The site on this cupin domain-containing protein from Paenibacillus posed a mixed chemical problem. Greasy and aromatic side chains lay among charged residues and polar backbone, so a nanobody had to cover nonpolar surface without stranding polar groups. All structures and binding effects reported here were predicted by computation, and none was measured.

Target sequence: MTSHQTVPNERIVILNRYAEREWITVFPGEDVSIRVKGEDVNGEYTFLDLVEGPGKGTFIHYHEESDEIIHIIEGVAHIHLNGKEFDAVAGDIIVIPRGVAHGFINLTDSRLCMSIMYTPSGLENMFSDVIGKSKEEVVELVTTKYKTFIVGPLNNN

Starting nanobody: QVQLQESGGGLVQAGSSLRLACAATGSSVSDFVMGWYRQAPGKQRGMVAIIISDDTTVYADSVKGRFTISRDNAKNTVYLQMNSLKPEDTATYYCHALDLNVDGWSFLGSVYWGQGTQVTVSS

In silico complex, binder last:
Amino acid sequence: MTSHQTVPNERIVILNRYAEREWITVFPGEDVSIRVKGEDVNGEYTFLDLVEGPGKGTFIHYHEESDEIIHIIEGVAHIHLNGKEFDAVAGDIIVIPRGVAHGFINLTDSRLCMSIMYTPSGLENMFSDVIGKSKEEVVELVTTKYKTFIVGPLNNN
Amino acid sequence: QVQLQESGGGLVQAGSSLRLACAATGSSVSDFVMGWYRQAPGKQRGMVAIIISDDTTVYADSVKGRFTISRDNAKNTVYLQMNSLKPEDTATYYCHALDLNVDGWSFLGSVYWGQGTQVTVSS
């Protein structure tokens, strides 16, 4: 590189049409659609939609580097957050600062649809990266590349 | 049933070093994602260092370059070498073992915590 060059600093208008969402299946019963890629917004945030079938959810975990904002679109999420449990329903927003342990599960027999923002971006890539990986690879990948730390199982007792 | 016993904590001056040890019984440390977490009064428990199979390591940004996690499979023990200690490192340090048994985002394995060892760093 023989000269210093200023990269144009631009912000673009993004329209991601709900009806034109592209879905990938991450695991059986769990689909994701990337609505705003971090690369399109200078790494500042990302938006994705997540669909959880009955009985699907997450372990108790936290993200070291990103805040997570969940907006419930359809269905009911059983939420574990910072040692508390509650149900979140359509219209509810949950703000989860980085470092705060959380998890959720769909305990109903209907689908759960959520919109999730991460800020800063990066975690949107985790969903595609884990496809086809072994159990060991999933744990290693989320821990090392995505600094997402599994604390324990979702406690149903 | 795995049991974890931490040792090596204490009261030290800023700039000092300490080495924590976590001895495991009931299963091999090589079967788990092993780690050290810490909790100061009024704060949430947070990751300090993690060691994965094949000795890949992950560190919290606040300890990078100062702390080193290592594993000795023959002694079934995980260590945390803590150098250049700061008052902000004052906390109870917990050993953590995470089973690799997941199904999607569901964790089907077991999680084990030690009882903790206190580290206090005075200025």
């Amino acid at each position: 590189m023989t000269s210093h060059q200023t990269v144009p600093n631009e912000r673009i208008v993004i329209l991601n049409r709900y009806a034109e969402r592209e879905w990938i299946t991450v695991f059986p019963g769990e689909d994701v659609s990337i609505r705003v890629k971090g690369e399109d917004v200078n790494g500042e945030y990302t938006f994705l939609d997540l669909v959880e079938g009955p009985g699907k959810g997450t372990f108790i975990h936290y993200h070291e580097e990103s805040d997570e904002i969940i907006h419930i679109i359809e269905g009911v999420a059983h939420i574990h957050l910072n040692g508390k449990e509650f149900d979140a329903v359509a219209g509810d927003i949950i703000v989860i600062p980085r470092g705060v342990a959380h998890g959720f599960i769909n305990l109903t027999d209907s689908r759960l649809c959520m919109s999730i923002m991460y800020t800063p971006s990066g975690l949107e890539n985790m969903f595609s990266d884990v496809i086809g990986k072994s159990k060991e690879e999933v744990v290693e990948l989320v821990t090392t590349k995505y600094k997402t730390f599994i604390v324990g199982p979702l406690n149903n007792n | 049933q795995v049991q974890l016993q931490e040792s090596g904590g204490g009261l030290v001056q800023a700039g000092s070093s300490l080495r924590l040890a976590c001895a495991a019984t009931g299963s091999s440390v090589s079967d788990f994602v092993m780690g050290w977490y810490r909790q100061a009064p009024g704060k949430q428990r947070g990751m300090v260092a993690i060691i994965i199979s094949d000795d890949t390591t992950v560190y919290a940004d606040s300890v990078k370059g100062r702390f080193t996690i290592s594993r000795d499979n023959a002694k079934n023990t995980v260590y945390l070498q803590m150098n250049s200690l700061k008052p902000e490192d004052t906390a109870t340090y917990y050993c953590h073992a995470l089973d690799l048994n997941v199904d999607g985002w569901s964790f089907l394995g077991s999680v084990y915590w030690g009882q903790g060892t206190q580290v206090t760093v005075s200025s």

Numbering runs sequentially along each chain, with no antibody scheme. At the start, the binder's CDR2 faced the target helix bearing E140 and T143, and its framework M47 met target Y62 and F149. CDR3 reached toward target F27, F59 and the I150–P153 stretch.

## Candidate 1

G104R and S106G, in CDR3, were predicted to impair binding. Both original residues had only grazed the target. The arginine landed near target K56, the pose shifted, and binder W105 lost its hydrogen bond to target E30. Charge repulsion or a looser loop may have contributed.

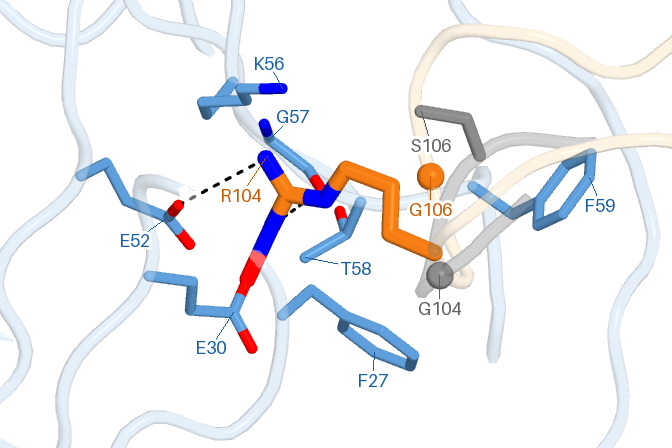
G104R and S106G near target K56 and F59, with old side chains gray, new ones orange and target residues blue. Here and below, any dashes link polar atoms that lie close in one sampled model; some don't hold up in repeat predictions, and the text doesn't count them.

## Candidate 2

With I50T in CDR2 and W105I in CDR3, computed binding went down, and the complex could not be placed reliably. Binder I50 had covered target T143 and F149, while W105 had nestled among F27, F59 and V142. Shrinking both may have removed too much nonpolar surface.

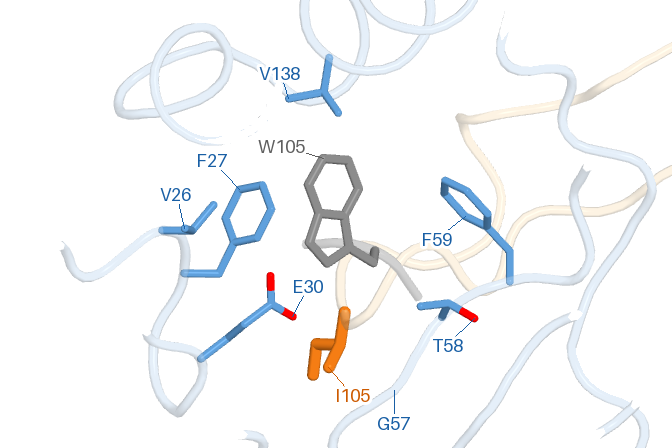
W105I laid onto the earlier pose, near target F27, E30 and F59.

## Candidate 3

The CDR3 pair G104F and W105F was predicted to be harmless, though no help. In a shifted pose, F105 kept only target F27 of the tryptophan's many partners, while F104 reached target F59, K135, V138 and I150. One ring's gains perhaps offset the other's losses. The starting nanobody stayed in place.

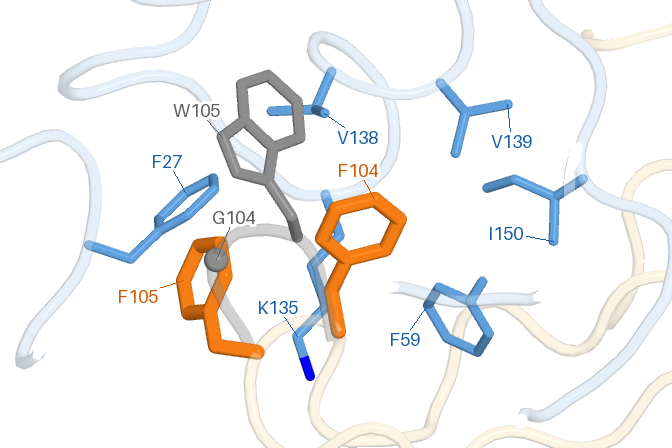
G104F and W105F near target F27, F59 and I150, with the old binder laid onto the new pose.

## Candidate 4

F107G and L108K, in CDR3, made the modelled interaction stronger. Binder F107 had rested on target F59, G152 and P153; the glycine instead made backbone-to-backbone hydrogen bonds with L154 and N155. K108 brushed the target, where leucine had made no lasting contact. The pose moved, and binder H96 and W113 bonded to the backbone of target I150 and V151. These bonds plausibly outweighed those that W105 lost. This became the best design so far.

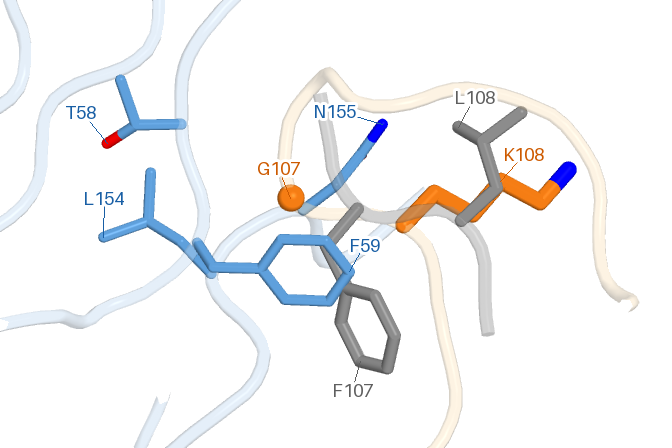
F107G and L108K near target F59, L154 and N155, with the old binder laid onto the new pose.

## Candidate 5

I52L and T56S, in CDR2, were computed to be unfavorable. Leucine lay against target E140 as isoleucine had, but serine, lacking threonine's methyl group, nearly lost touch with it. Binder D54 also came close to E140, suggesting acid-to-acid repulsion.

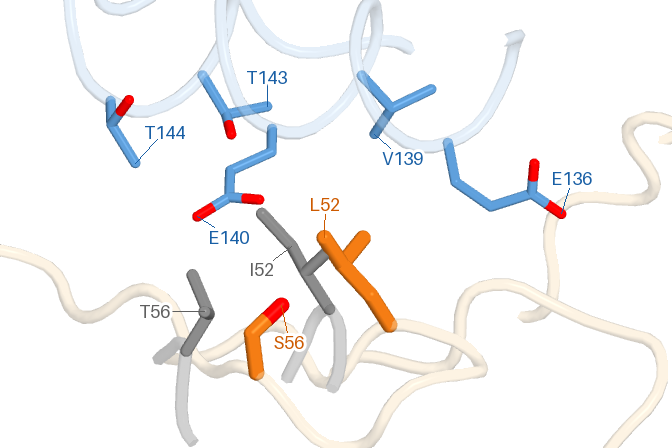
I52L and T56S beside target E136, E140 and T143.

## Candidate 6

G107Y left computed binding essentially unchanged and was not kept. The backbone bonds to target L154 and N155 gave way to packing against target G55, K56, G57, I105 and N155. Glycine was apparently not the only workable residue here.

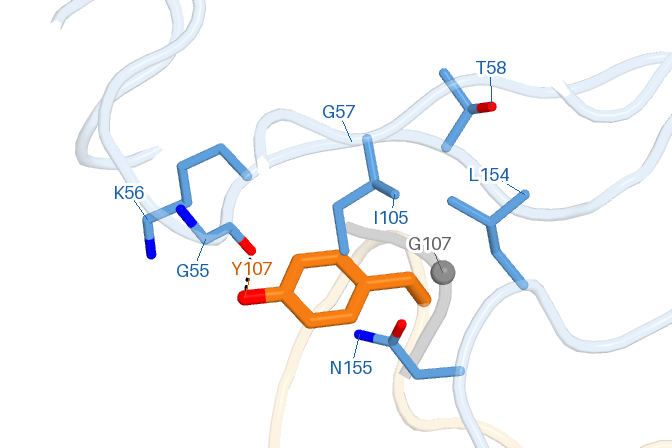
G107Y among target G55, K56, L154 and N155.

## Candidate 7

L98R, in CDR3, was predicted to be very harmful, leaving no trustworthy model of the complex. The leucine had sat against target V139 and I150. A long, charged side chain probably could not settle between these hydrocarbons without an acidic partner.

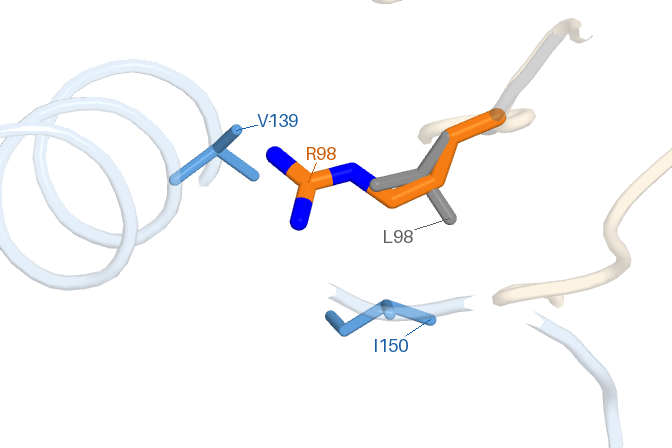
L98R laid onto the earlier pose, beside target V139 and I150.

## Candidate 8

Computed binding fell sharply with L98M and G107W. Methionine kept target I150 but lost V139. Tryptophan traded the glycine's backbone bonds for contact with target F59 and I150, G152 and P153, and binder H96 and W113 lost their bonds to that strand. Since tyrosine had been tolerated at 107, bulk alone seemed an incomplete explanation.

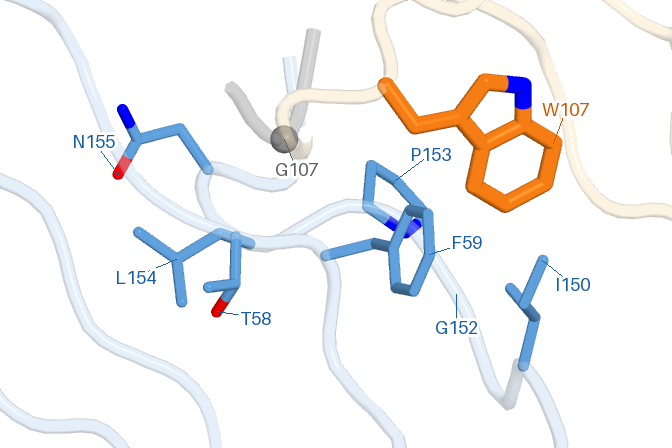
G107W near target F59, I150 and P153.

## Candidate 9

V33F in CDR1 and S53N in CDR2 were predicted to improve binding. Valine had reached only target V139, whereas phenylalanine also covered K135 and E136, probably along their hydrocarbon stems. N53 just reached target E136, where serine had held no regular contact. Binder D61 gained a salt bridge to target K147. Broader coverage of the helix was a likely benefit, and both mutations were carried forward.

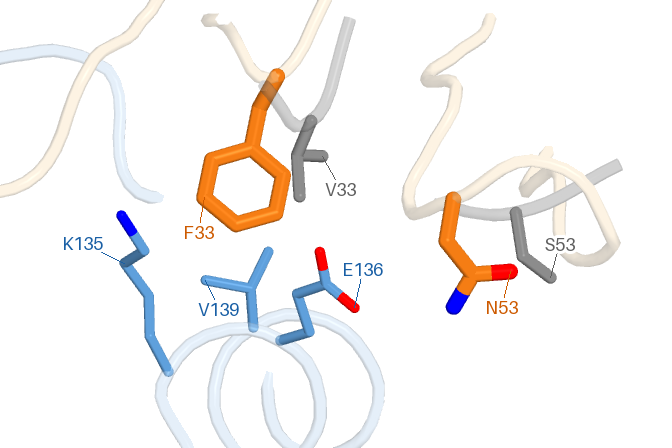
V33F and S53N facing target K135, E136 and V139.

## Candidate 10

The modelled interaction became much weaker with G107K and G109Y in CDR3. Lysine gave up the backbone bond to target L154 and only skimmed P153 and N157. Y109 moved onto target F59, while binder F33, T56 and V58 each lost a helix contact. The new side chains may have disturbed how the binder sat.

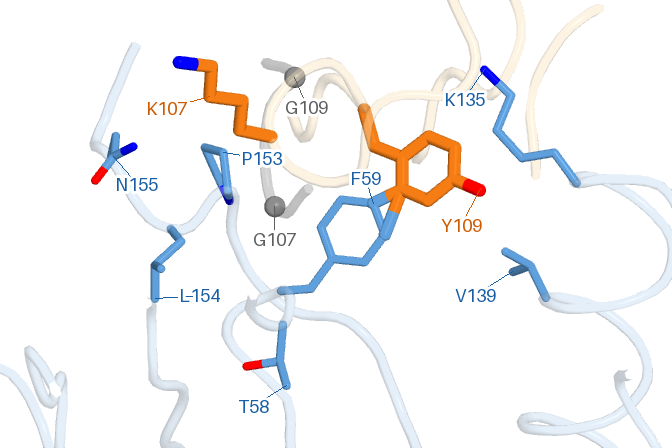
G107K and G109Y near target F59, P153 and L154.

## Candidate 11

N101G, in CDR3, was computed to be favorable. The asparagine had only grazed target F59; the glycine's backbone hydrogen-bonded to target K135. Binder I50 gained contact with target T143 and F149, and I52 with E136, although the salt bridge to K147 disappeared. Glycine's freedom of shape probably let the loop turn toward the helix. This became the best design so far.

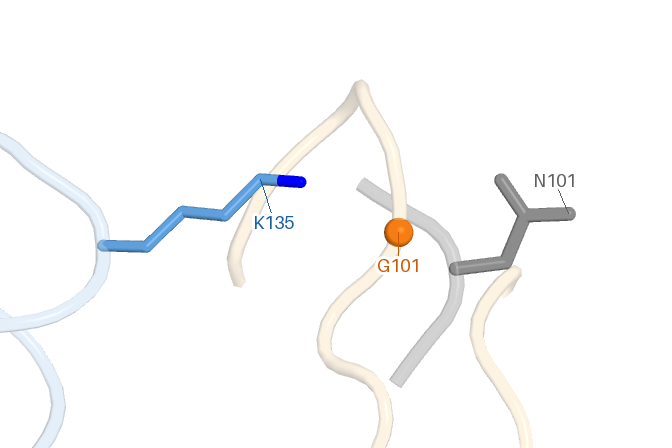
N101G beside target K135.

## Candidate 12

G104R, this time alone, was predicted to be harmless and was not adopted. The glycine had lightly touched target F59. Arginine bonded to the backbone of target K133, but binder N53, L98 and W105 each lost a contact. The setback in candidate 1 may therefore have reflected S106G or the earlier pose.

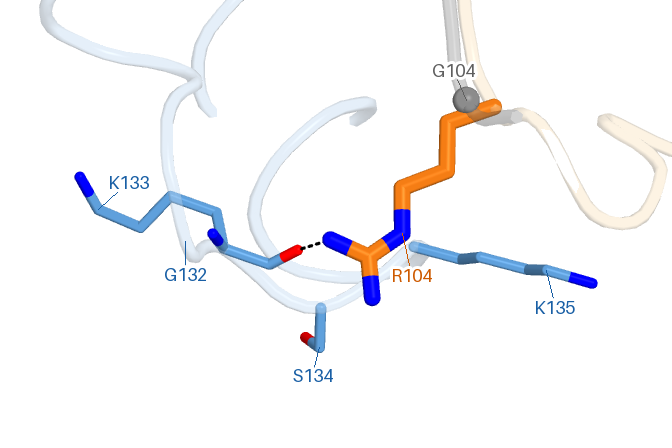
G104R near target G132, K133 and K135.

## Candidate 13

L98I and G101E were predicted to impair binding. Isoleucine held target I150 but lost F59, perhaps because it branches closer to the backbone. Glutamate formed no salt bridge with target K135, and the backbone bond to that lysine passed to binder L100. Binder N53 also lost its hydrogen bond to target E136.

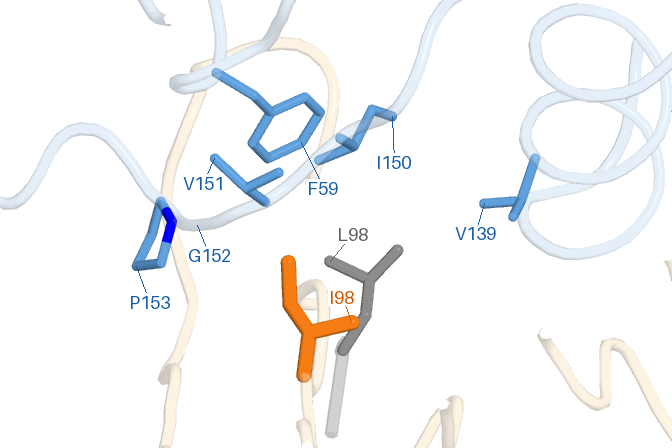
L98I near target F59 and I150.

## Candidate 14

Computed binding dropped with V58M in CDR2 and S106D in CDR3. Methionine extended the valine's contact with target T144 to E140 and T143, but binder I50 lost T143 and F149, possibly crowded out. Aspartate, like the serine before it, made only glancing contact.

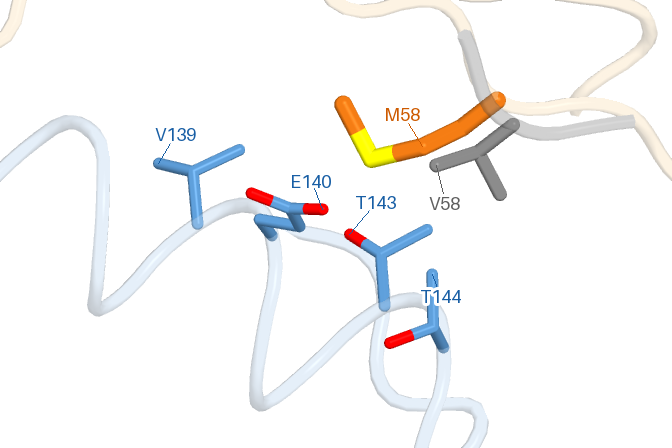
V58M along target E140, T143 and T144.

## Candidate 15

W105I with K108G made the modelled interaction neither stronger nor weaker, and was set aside. Tryptophan had engaged target F27, H61, V142, T148 and I150; isoleucine met only V130. Hydrogen bonds from binder K108 to target G55 and from G101 to K135 also vanished. The contacts did not explain why so much loss was tolerated.

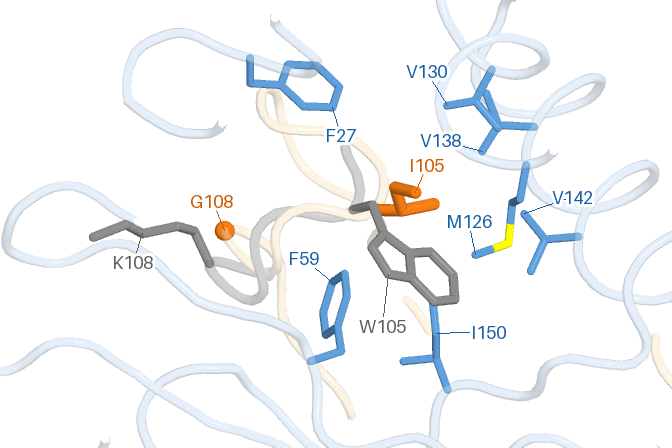
W105I and K108G near target F27, F59 and V130.

## Candidate 16

S106N was predicted to have little effect on binding, and serine was retained. The serine had skimmed target G57, T58 and F59. Asparagine settled against F27, but binder K108 lost its bond to target G55 and V111 left F59, apparently an even exchange.

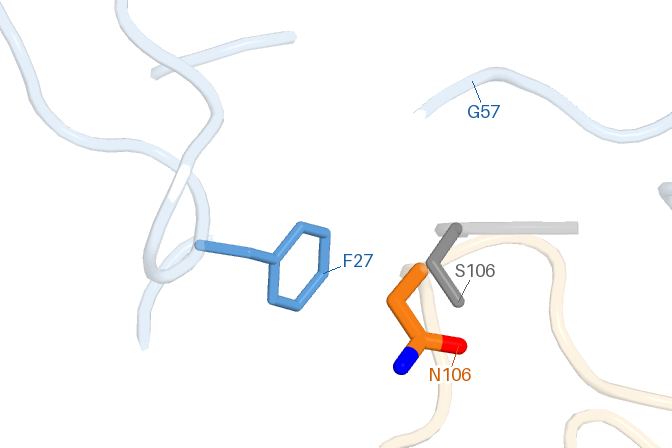
S106N near target F27 and G57.

## Candidate 17

D99L and G109L, in CDR3, were computed to be strongly unfavorable. L99 lost even the aspartate's faint contact with target F59, while L109 pressed against that ring. The pose shifted, binder F33, I50 and I52 each lost a helix contact, and D54 approached target E140. As in candidate 10, a side chain at 109 may have pried the binder out of position, though neither candidate tested this alone.

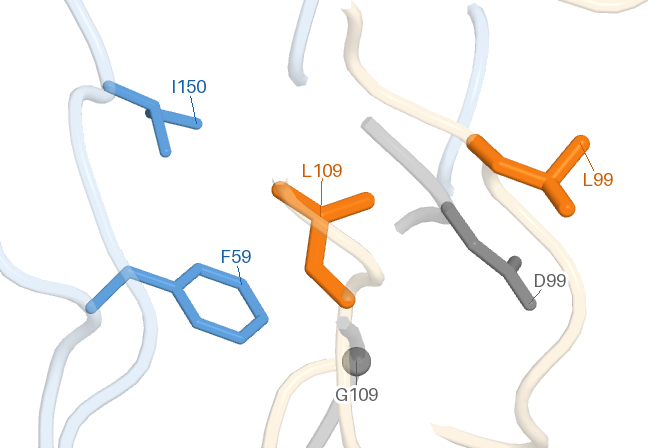
D99L and G109L near target F59 and I150.

## The final design

Candidate 11 was the best overall, with a confidently modelled interface and far stronger predicted binding than the start. It carried V33F, S53N, N101G, F107G and L108K.

Final nanobody: QVQLQESGGGLVQAGSSLRLACAATGSSVSDFFMGWYRQAPGKQRGMVAIIINDDTTVYADSVKGRFTISRDNAKNTVYLQMNSLKPEDTATYYCHALDLGVDGWSGKGSVYWGQGTQVTVSS

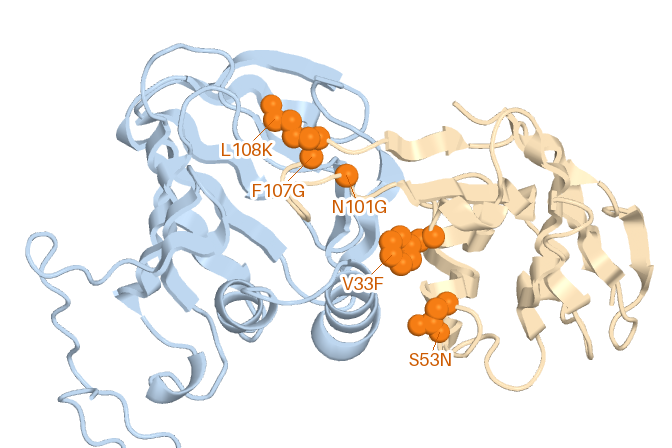
The whole final complex, with the target pale blue, the binder pale orange and side chains that differ from the start as orange spheres.

## What the target wanted

The predictions favored broad coverage of the target's K135–T144 helix: an aromatic ring at binder position 33, branched side chains at 50, 52, 56 and 58, and an asparagine at 53 bonding to target E136. Most of these were tested only in pairs. Leucine at binder 98, against target F59 and I150, had the clearest case for staying nonpolar, with binder L100 and V111 covering the same aromatic ring. Binder W105 made extensive contacts, yet appeared replaceable in some combinations.

Backbone hydrogen bonds also carried the modelled interface. Glycine at binder 101 reached target K135, while binder M47, H96, K108 and W113 bonded at target Y62, I150, G55 and V151, respectively. Position 107 accepted glycine or tyrosine.

The predictions argued most directly against arginine at binder 98. More tentatively, they disfavored bulky replacements for binder G109, acids near target E140, and new contacts made at the expense of the existing hold on the helix.